Designing a minibinder against a Vibrio vulnificus TlpA reductase

The binder covers a patch of the Vibrio vulnificus TlpA family protein disulfide reductase where a tryptophan and two prolines sit among helices and loops, flanked by lysines and an arginine. All structures and outcomes here are computer predictions, not measurements.

Target sequence: MSKYITLLLLSSVSIASECPTPDGFIEADNRLAWAYPTAKPVTLINLWAVWCPPCLKELPMLDNIATNSHYAIETIHIGNNPEAVENTFTKLEVKHLTKTIESNFNLLYDWGFQGLPATMVVINGSVRYGYAGYIRNNGKEVAQWLECLDSRYKEKT

Starting binder, 84 residues: EKLKVIEFDGKTFDDLDDAEDFLAEYFKDKELLDENEFEYEYTYTYKAKDSNNIYYAAIYYYDDGEYEVFIAAYDENGNLIEIQ

This is the structural model for those sequences.
Amino acid sequence: MSKYITLLLLSSVSIASECPTPDGFIEADNRLAWAYPTAKPVTLINLWAVWCPPCLKELPMLDNIATNSHYAIETIHIGNNPEAVENTFTKLEVKHLTKTIESNFNLLYDWGFQGLPATMVVINGSVRYGYAGYIRNNGKEVAQWLECLDSRYKEKT
Amino acid sequence: EKLKVIEFDGKTFDDLDDAEDFLAEYFKDKELLDENEFEYEYTYTYKAKDSNNIYYAAIYYYDDGEYEVFIAAYDENGNLIEIQ
Repeated sequence: MSKYITLLLLSSVSIASECPTPDGFIEADNRLAWAYPTAKPVTLINLWAVWCPPCLKELPMLDNIATNSHYAIETIHIGNNPEAVENTFTKLEVKHLTKTIESNFNLLYDWGFQGLPATMVVINGSVRYGYAGYIRNNGKEVAQWLECLDSRYKEKT
Repeated sequence: EKLKVIEFDGKTFDDLDDAEDFLAEYFKDKELLDENEFEYEYTYTYKAKDSNNIYYAAIYYYDDGEYEVFIAAYDENGNLIEIQ
């Protein structure tokens, strides 16, 4: 159990209702246009492959929070192997995630990633956050954050 | 009854050598087919087999200095299976 006790001198400040970014999610330096349609204004895109064990471990968590109607969670399998994708989703009992195939591995580099798993959060068609690697956050934390983002961006539109 | 695939639940280490030793022990009776390192995440990937199954493993490096080992197995038909 790690404890970090840092005394920060904060004056009495009214806390703004921002959506604090969970550990590991990095705000994108450039707001790249996402090349594909998304189902909702806030959409989490997970990139994975059947040969990627940490990818497989996080799919059930993503599937569980994908039942929320405020945001969308989509997956893209890197590599043209639709039978293996179908079998894997069946075995993992993944029911709410997309089975999109992208054969072009080089797109990972265009999106700023060097390997899998990789996750993007797309907001109104722009890539706004990335997560490189296995997501260590619990699903409730991620879900609450995505709900917050939906509320923030829905309110402005 | 609904089945959940139980891959090796992540085991964490403070030292890369310990994570690698764990995988070496796990794979000692399997034929190593491929081994790669991805600089991006300090991920070692192993592909190995025994008489029945294909195994994929990875070591993931965290910013806080932890290493986590992941293992998944597929049978000869390409189906993800439980491992122990």

Each design mutates the incumbent, the best binder so far, and is compared with it.

1. Glu7 to Arg with Ala57 to Asp is expected to reduce affinity sharply. In the incumbent, loop residue Glu7 has no steady contact, and Ala57 on strand 4 grazes target Pro53. The variant has no reliable pose. A charge near that nonpolar ring may be costly, but neither mutation is tested alone.

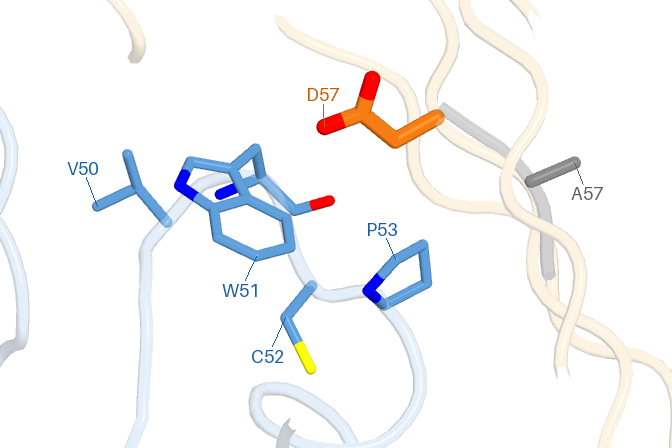
Ala57 to Asp overlaid on the earlier pose near target Trp51 and Pro53, with the old side chain gray, the new one orange and target residues blue. Each close-up shows one of several predicted models, with close polar atoms joined by dashes; a bond that most other predictions lack is treated as absent in the text.

2. Leu3 to Ile with Glu68 to Pro is expected to reduce affinity. Loop residue Leu3 only brushes target Lys91, while Glu68 on strand 5 forms a salt bridge with target Lys57. The new complex is uncertain, perhaps because proline lacks the backbone NH that helps strands pair.

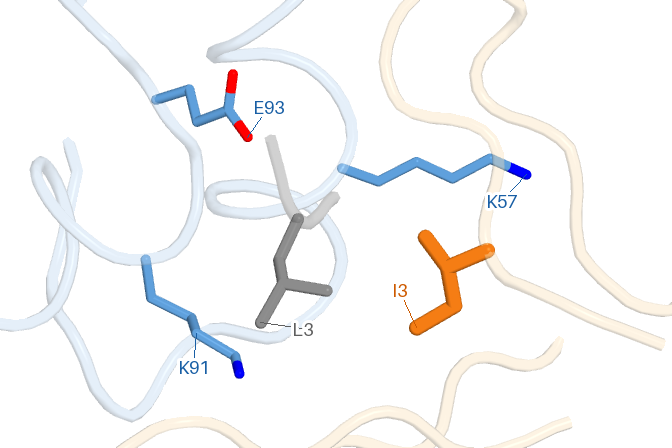
Leu3 to Ile overlaid on the earlier pose near target Lys91.

3. Changing Ala58 to Gly and Glu66 to Gln is expected to reduce affinity, and the binder cannot be placed with confidence. Ala58 on strand 4 rests against target Pro54, and Glu66 on strand 5 pairs with target Arg136. Glycine removes a methyl group and may loosen the strand, though the two effects cannot be separated.

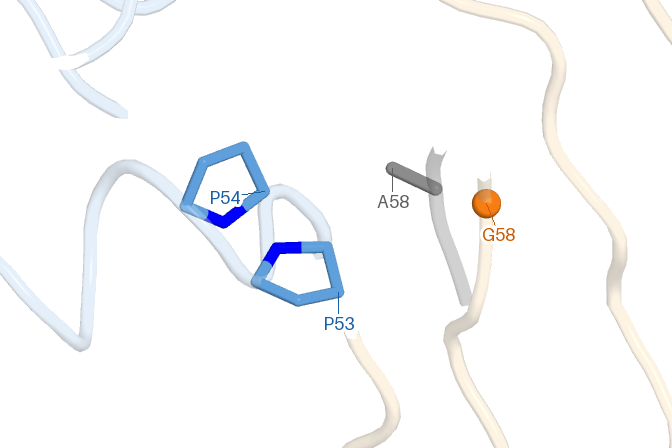
Ala58 to Gly overlaid on the earlier pose beside target Pro53 and Pro54.

4. Asp9 to Asn is expected to reduce affinity. The loop aspartate forms a salt bridge with target Lys57. Asparagine has nearly the same shape but is neutral, so the charge probably matters, although no dependable pose confirms this.

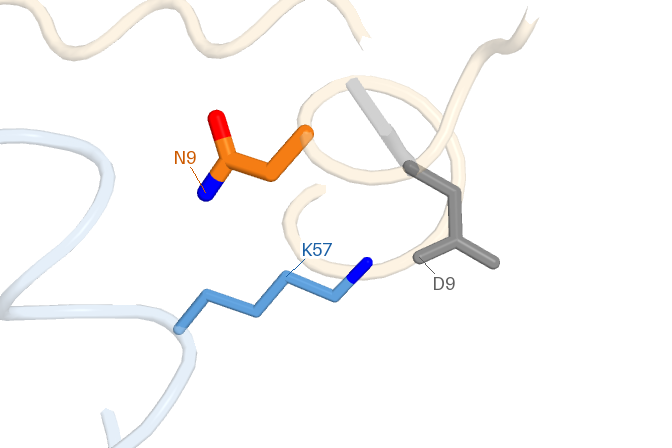
Asp9 to Asn beside target Lys57.

5. With Tyr74 to Ile, a large reduction in affinity is expected. This strand 5 tyrosine lies against target Val50 and hydrogen bonds to its backbone. The variant's placement is unresolved, but isoleucine plausibly lacks both the reach and the hydroxyl for this job.

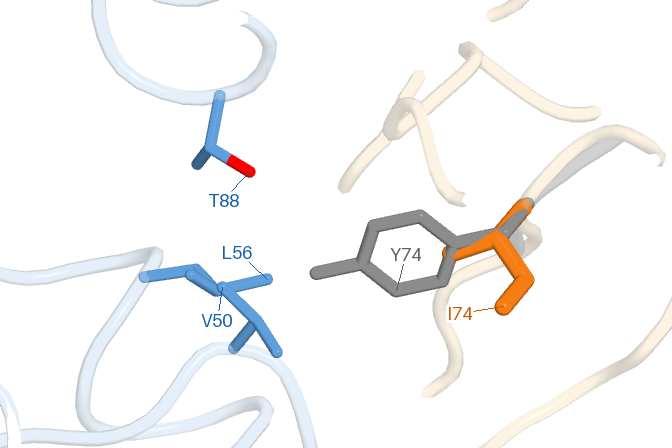
Tyr74 to Ile overlaid on the earlier pose near target Val50, Leu56 and Thr88.

6. Ala58 to Leu with Glu66 to Ser is expected to reduce affinity. The mutations alter the contact with target Pro54 and remove a charge facing target Arg136. No trustworthy pose emerges, and the old contacts alone do not identify the cause.

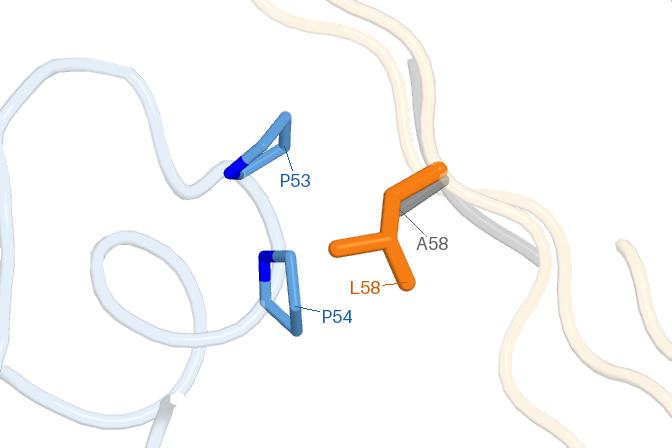
Ala58 to Leu beside target Pro53 and Pro54.

7. Tyr60 to Leu is expected to reduce affinity greatly, leaving the binding mode uncertain. Tyr60 on strand 4 covers target Gly133, where the absence of a side chain exposes backbone. Leucine, shorter and wholly nonpolar, may be a poor partner for those peptide groups.

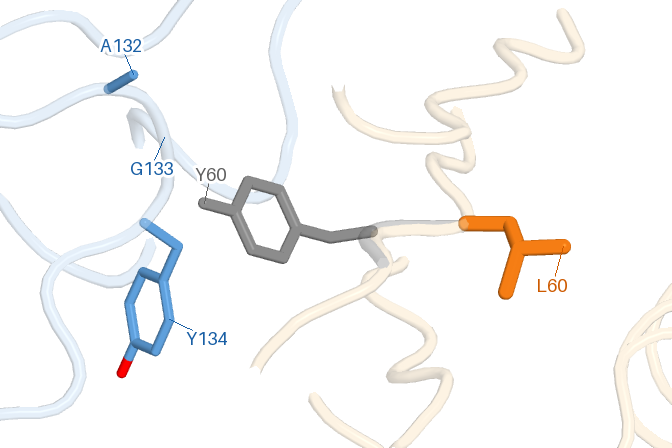
Tyr60 to Leu overlaid on the earlier pose near target Gly133 and Tyr134.

8. Glu7 to Lys with Glu68 to Lys is expected to reduce affinity steeply. Glu7 has no regular partner, but the other mutation puts a positive charge where Glu68 pairs with target Lys57. Repulsion is a reasonable inference, without a firm pose to check it.

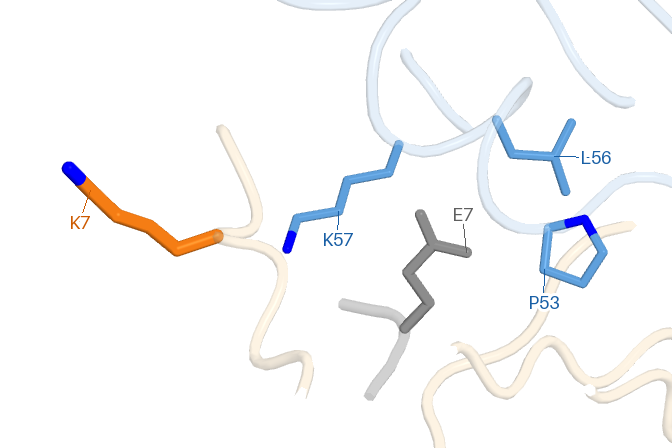
Glu7 to Lys overlaid on the earlier pose near target Leu56 and Lys57.

9. For Ala57 to Gly with Glu68 to Pro, reduced affinity is expected. Ala57 grazes target Pro53 and Glu68 pairs with target Lys57, but the replacements cannot be located reliably. Both are poor strand formers, so the binder's sheet may suffer.

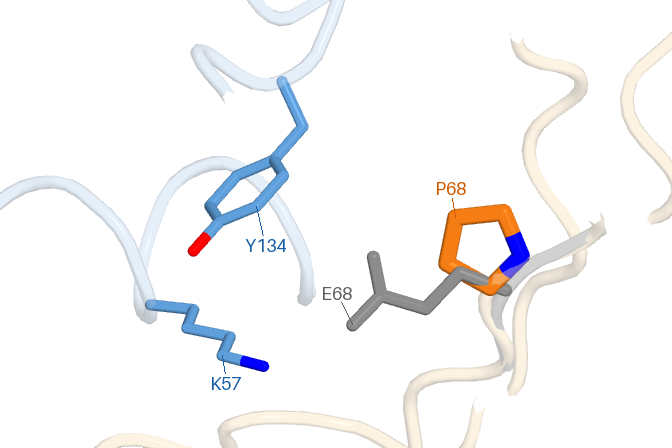
Glu68 to Pro overlaid on the earlier pose near target Lys57 and Tyr134.

10. Glu7 to Lys with Tyr56 to Asp is expected to leave affinity about the same. Lys7 finds no steady partner, and Asp56 on strand 4 touches target Trp51 and Pro53 as the tyrosine did. Binder Tyr60 gains a hydrogen bond to the backbone of target Tyr134, while binder Tyr40 loses target Gln114. Lys7 is tolerated here, which points toward Lys68 as the problem in design 8.

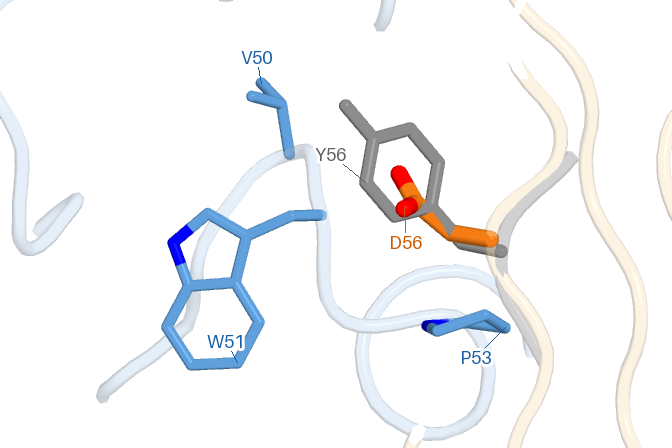
Tyr56 to Asp beside target Val50, Trp51 and Pro53.

11. Glu68 to Leu is expected to change affinity little. The salt bridge to target Lys57 disappears, and leucine merely skims target Tyr134. That bridge thus seems dispensable, so its loss alone is unlikely to explain designs 2, 8 and 9.

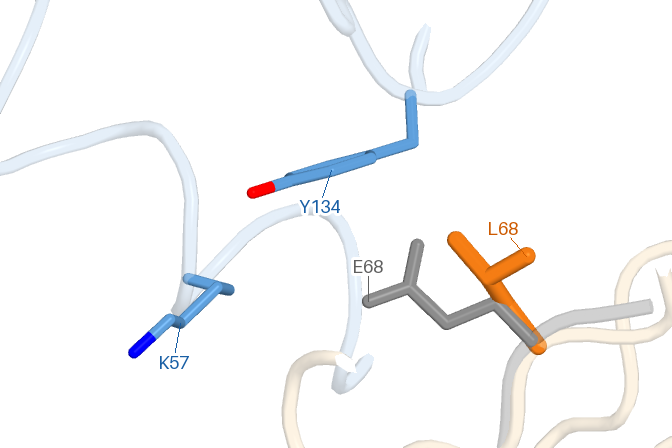
Glu68 to Leu near target Lys57 and Tyr134.

12. Glu68 to Asn with Leu80 to Lys is expected to reduce affinity substantially, with no convincing pose. Loop residue Leu80 nestles against target Leu56, Lys91 and Leu92. Since Glu68 can give up its salt bridge, the likelier cause is a positive charge among two leucines and a lysine.

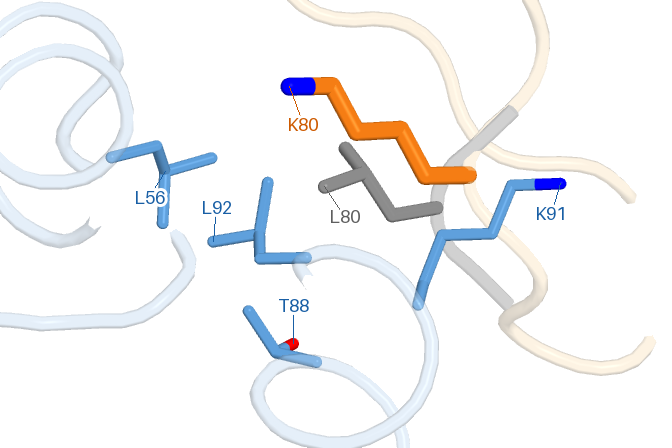
Leu80 to Lys overlaid on the earlier pose among target Leu56, Lys91 and Leu92.

13. Ala58 to Ile with Glu66 to Ile is expected to keep affinity roughly level. Ile58 reaches target Pro53 as well as Pro54, while Ile66 abandons target Arg136. Binder Tyr74 gains target Trp51, and binder Tyr40 leaves target Gln114 and Gly115. Neither bulk at 58 nor the lost bridge is necessarily harmful, then. Isoleucine's preference for strands may distinguish this pair from designs 3 and 6. The starting binder remains the incumbent.

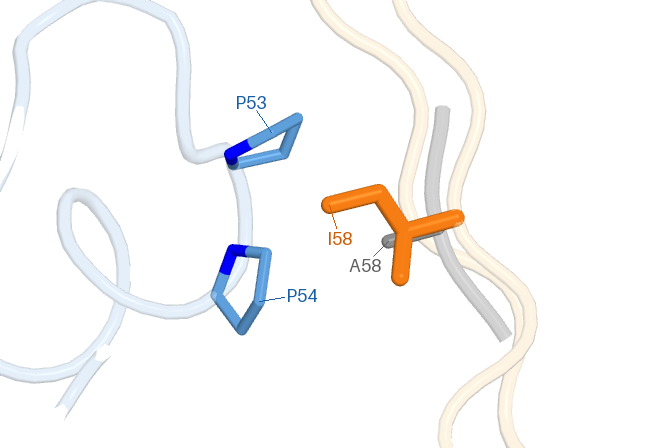
Ala58 to Ile beside target Pro53 and Pro54.

14. Glu1 to Gln with Gly78 to Tyr is expected to enhance affinity greatly. Neither loop position had a steady contact, and Gln1 still has none. Tyr78 lays its ring against target Asn81 and Ala84, and its backbone hydrogen bonds to target Asn87. Binder Phe8 also gains target Leu56 and Lys57, and binder Phe38 gains target Trp51. The added coverage suggests Tyr78 matters more, though it is not isolated. Both mutations enter the incumbent.

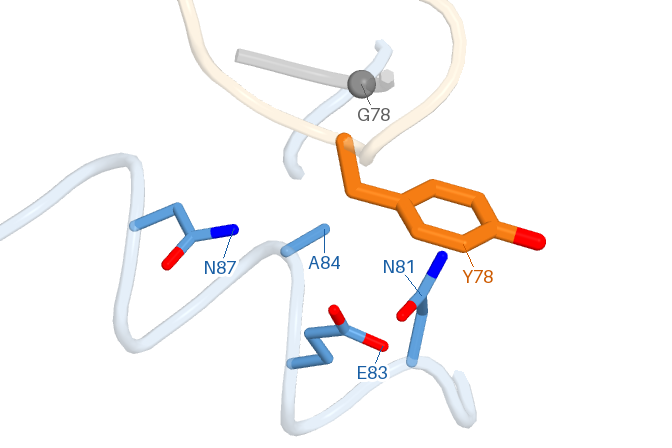
Gly78 to Tyr beside target Asn81, Ala84 and Asn87.

15. Ile6 to Tyr with Tyr60 to Gln is expected to enhance affinity strongly. Loop residue Ile6 lay against target Lys91 and Leu92, whereas Tyr6 has no steady contact. Gln60 trades target Gly133 for Pro54 and Tyr134, and hydrogen bonds to the backbones of target Leu116 and Tyr134. Its amide can both donate and accept, which may suit this spot where leucine did not. Binder Tyr40 adds hydrogen bonds to the backbones of target Gly115 and Pro117, while binder Phe8 loses its new contacts. Both mutations are kept, their separate contributions unknown.

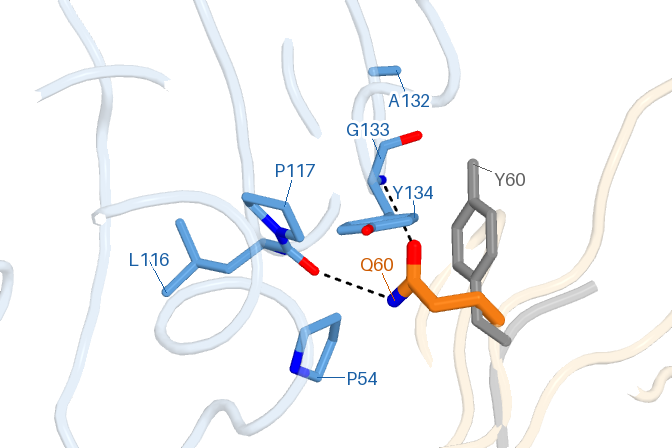
Tyr60 to Gln among target Pro54, Leu116 and Tyr134.

16. Glu7 to Ile is expected to enhance affinity. Where glutamate had no lasting partner, isoleucine settles against target Leu56 and Lys57, and binder Tyr6 now meets target Lys91. A nonpolar side chain probably suits the leucine and the lysine's hydrocarbon stem, a patch that Lys7 did not engage in design 10. This becomes the incumbent.

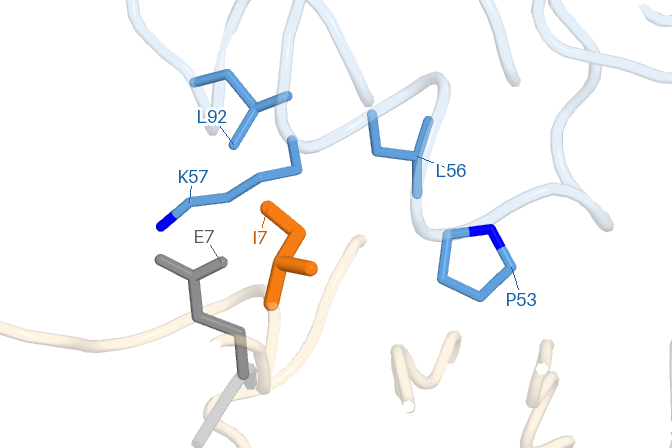
Glu7 to Ile near target Leu56 and Lys57, with the old binder overlaid on the new pose.

17. Tyr56 to Phe is expected to make little difference to affinity. Both rings contact target Val50, Trp51 and Pro53, so the hydroxyl appears unnecessary. The incumbent keeps its tyrosine.

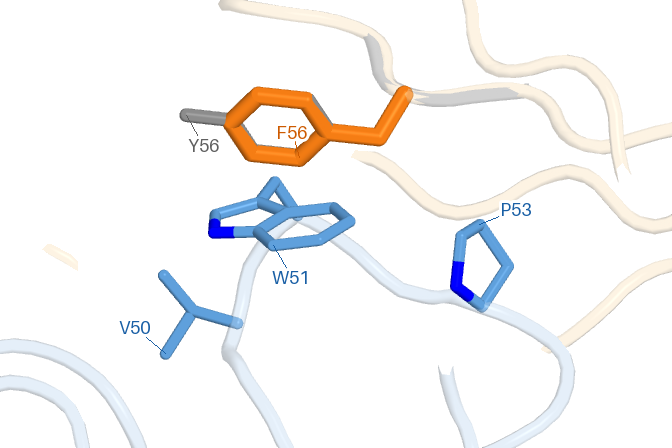
Tyr56 to Phe beside target Val50, Trp51 and Pro53.

Design 16 is the best overall, carrying Gln1, Tyr6, Ile7, Gln60 and Tyr78. Its interface is confidently modelled, and its predicted affinity is far above the starting binder's.

Final binder: QKLKVYIFDGKTFDDLDDAEDFLAEYFKDKELLDENEFEYEYTYTYKAKDSNNIYYAAIQYYDDGEYEVFIAAYDENYNLIEIQ

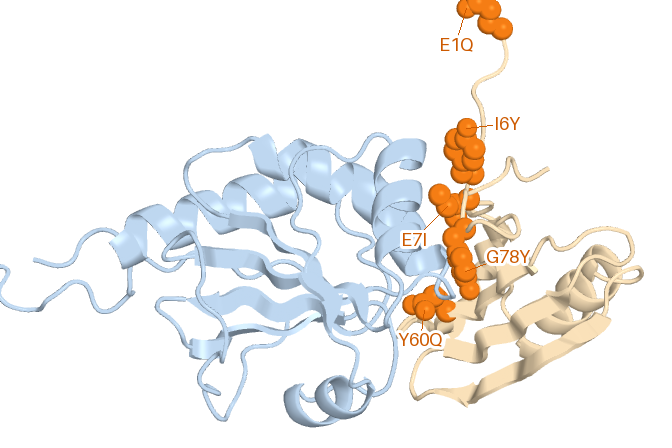
The final complex, with the target pale blue, the binder pale orange and side chains that differ from the start as orange spheres.

For this target, the predictions favor nonpolar coverage combined with hydrogen bonds to exposed backbone. Binder Phe70, Ala58 and Ala72 cover the target's Pro53 and Pro54, and binder Phe38 meets Trp51. Binder Gln60 and Tyr40 supply polar groups to the target backbone at residues 115 to 117 and 134. The predictions also favor tyrosine at binder position 74, which finally contacts target Val50, Leu56 and Thr88, an aromatic ring at 78 against the target's Asn81 and Ala84, and aliphatic side chains at 7 and 80, near target Leu56 and Leu92 respectively.

Among the binder's charges, Asp9 facing target Lys57 appears worth keeping, while Glu66 and Glu68 can be replaced in some settings, and position 56 is permissive. The predictions disfavor leucine at 60 and isoleucine at 74. On the weaker evidence of paired mutations, they also argue against lysine at 68 or 80, aspartate at 57, and glycine or proline in the contacting strands.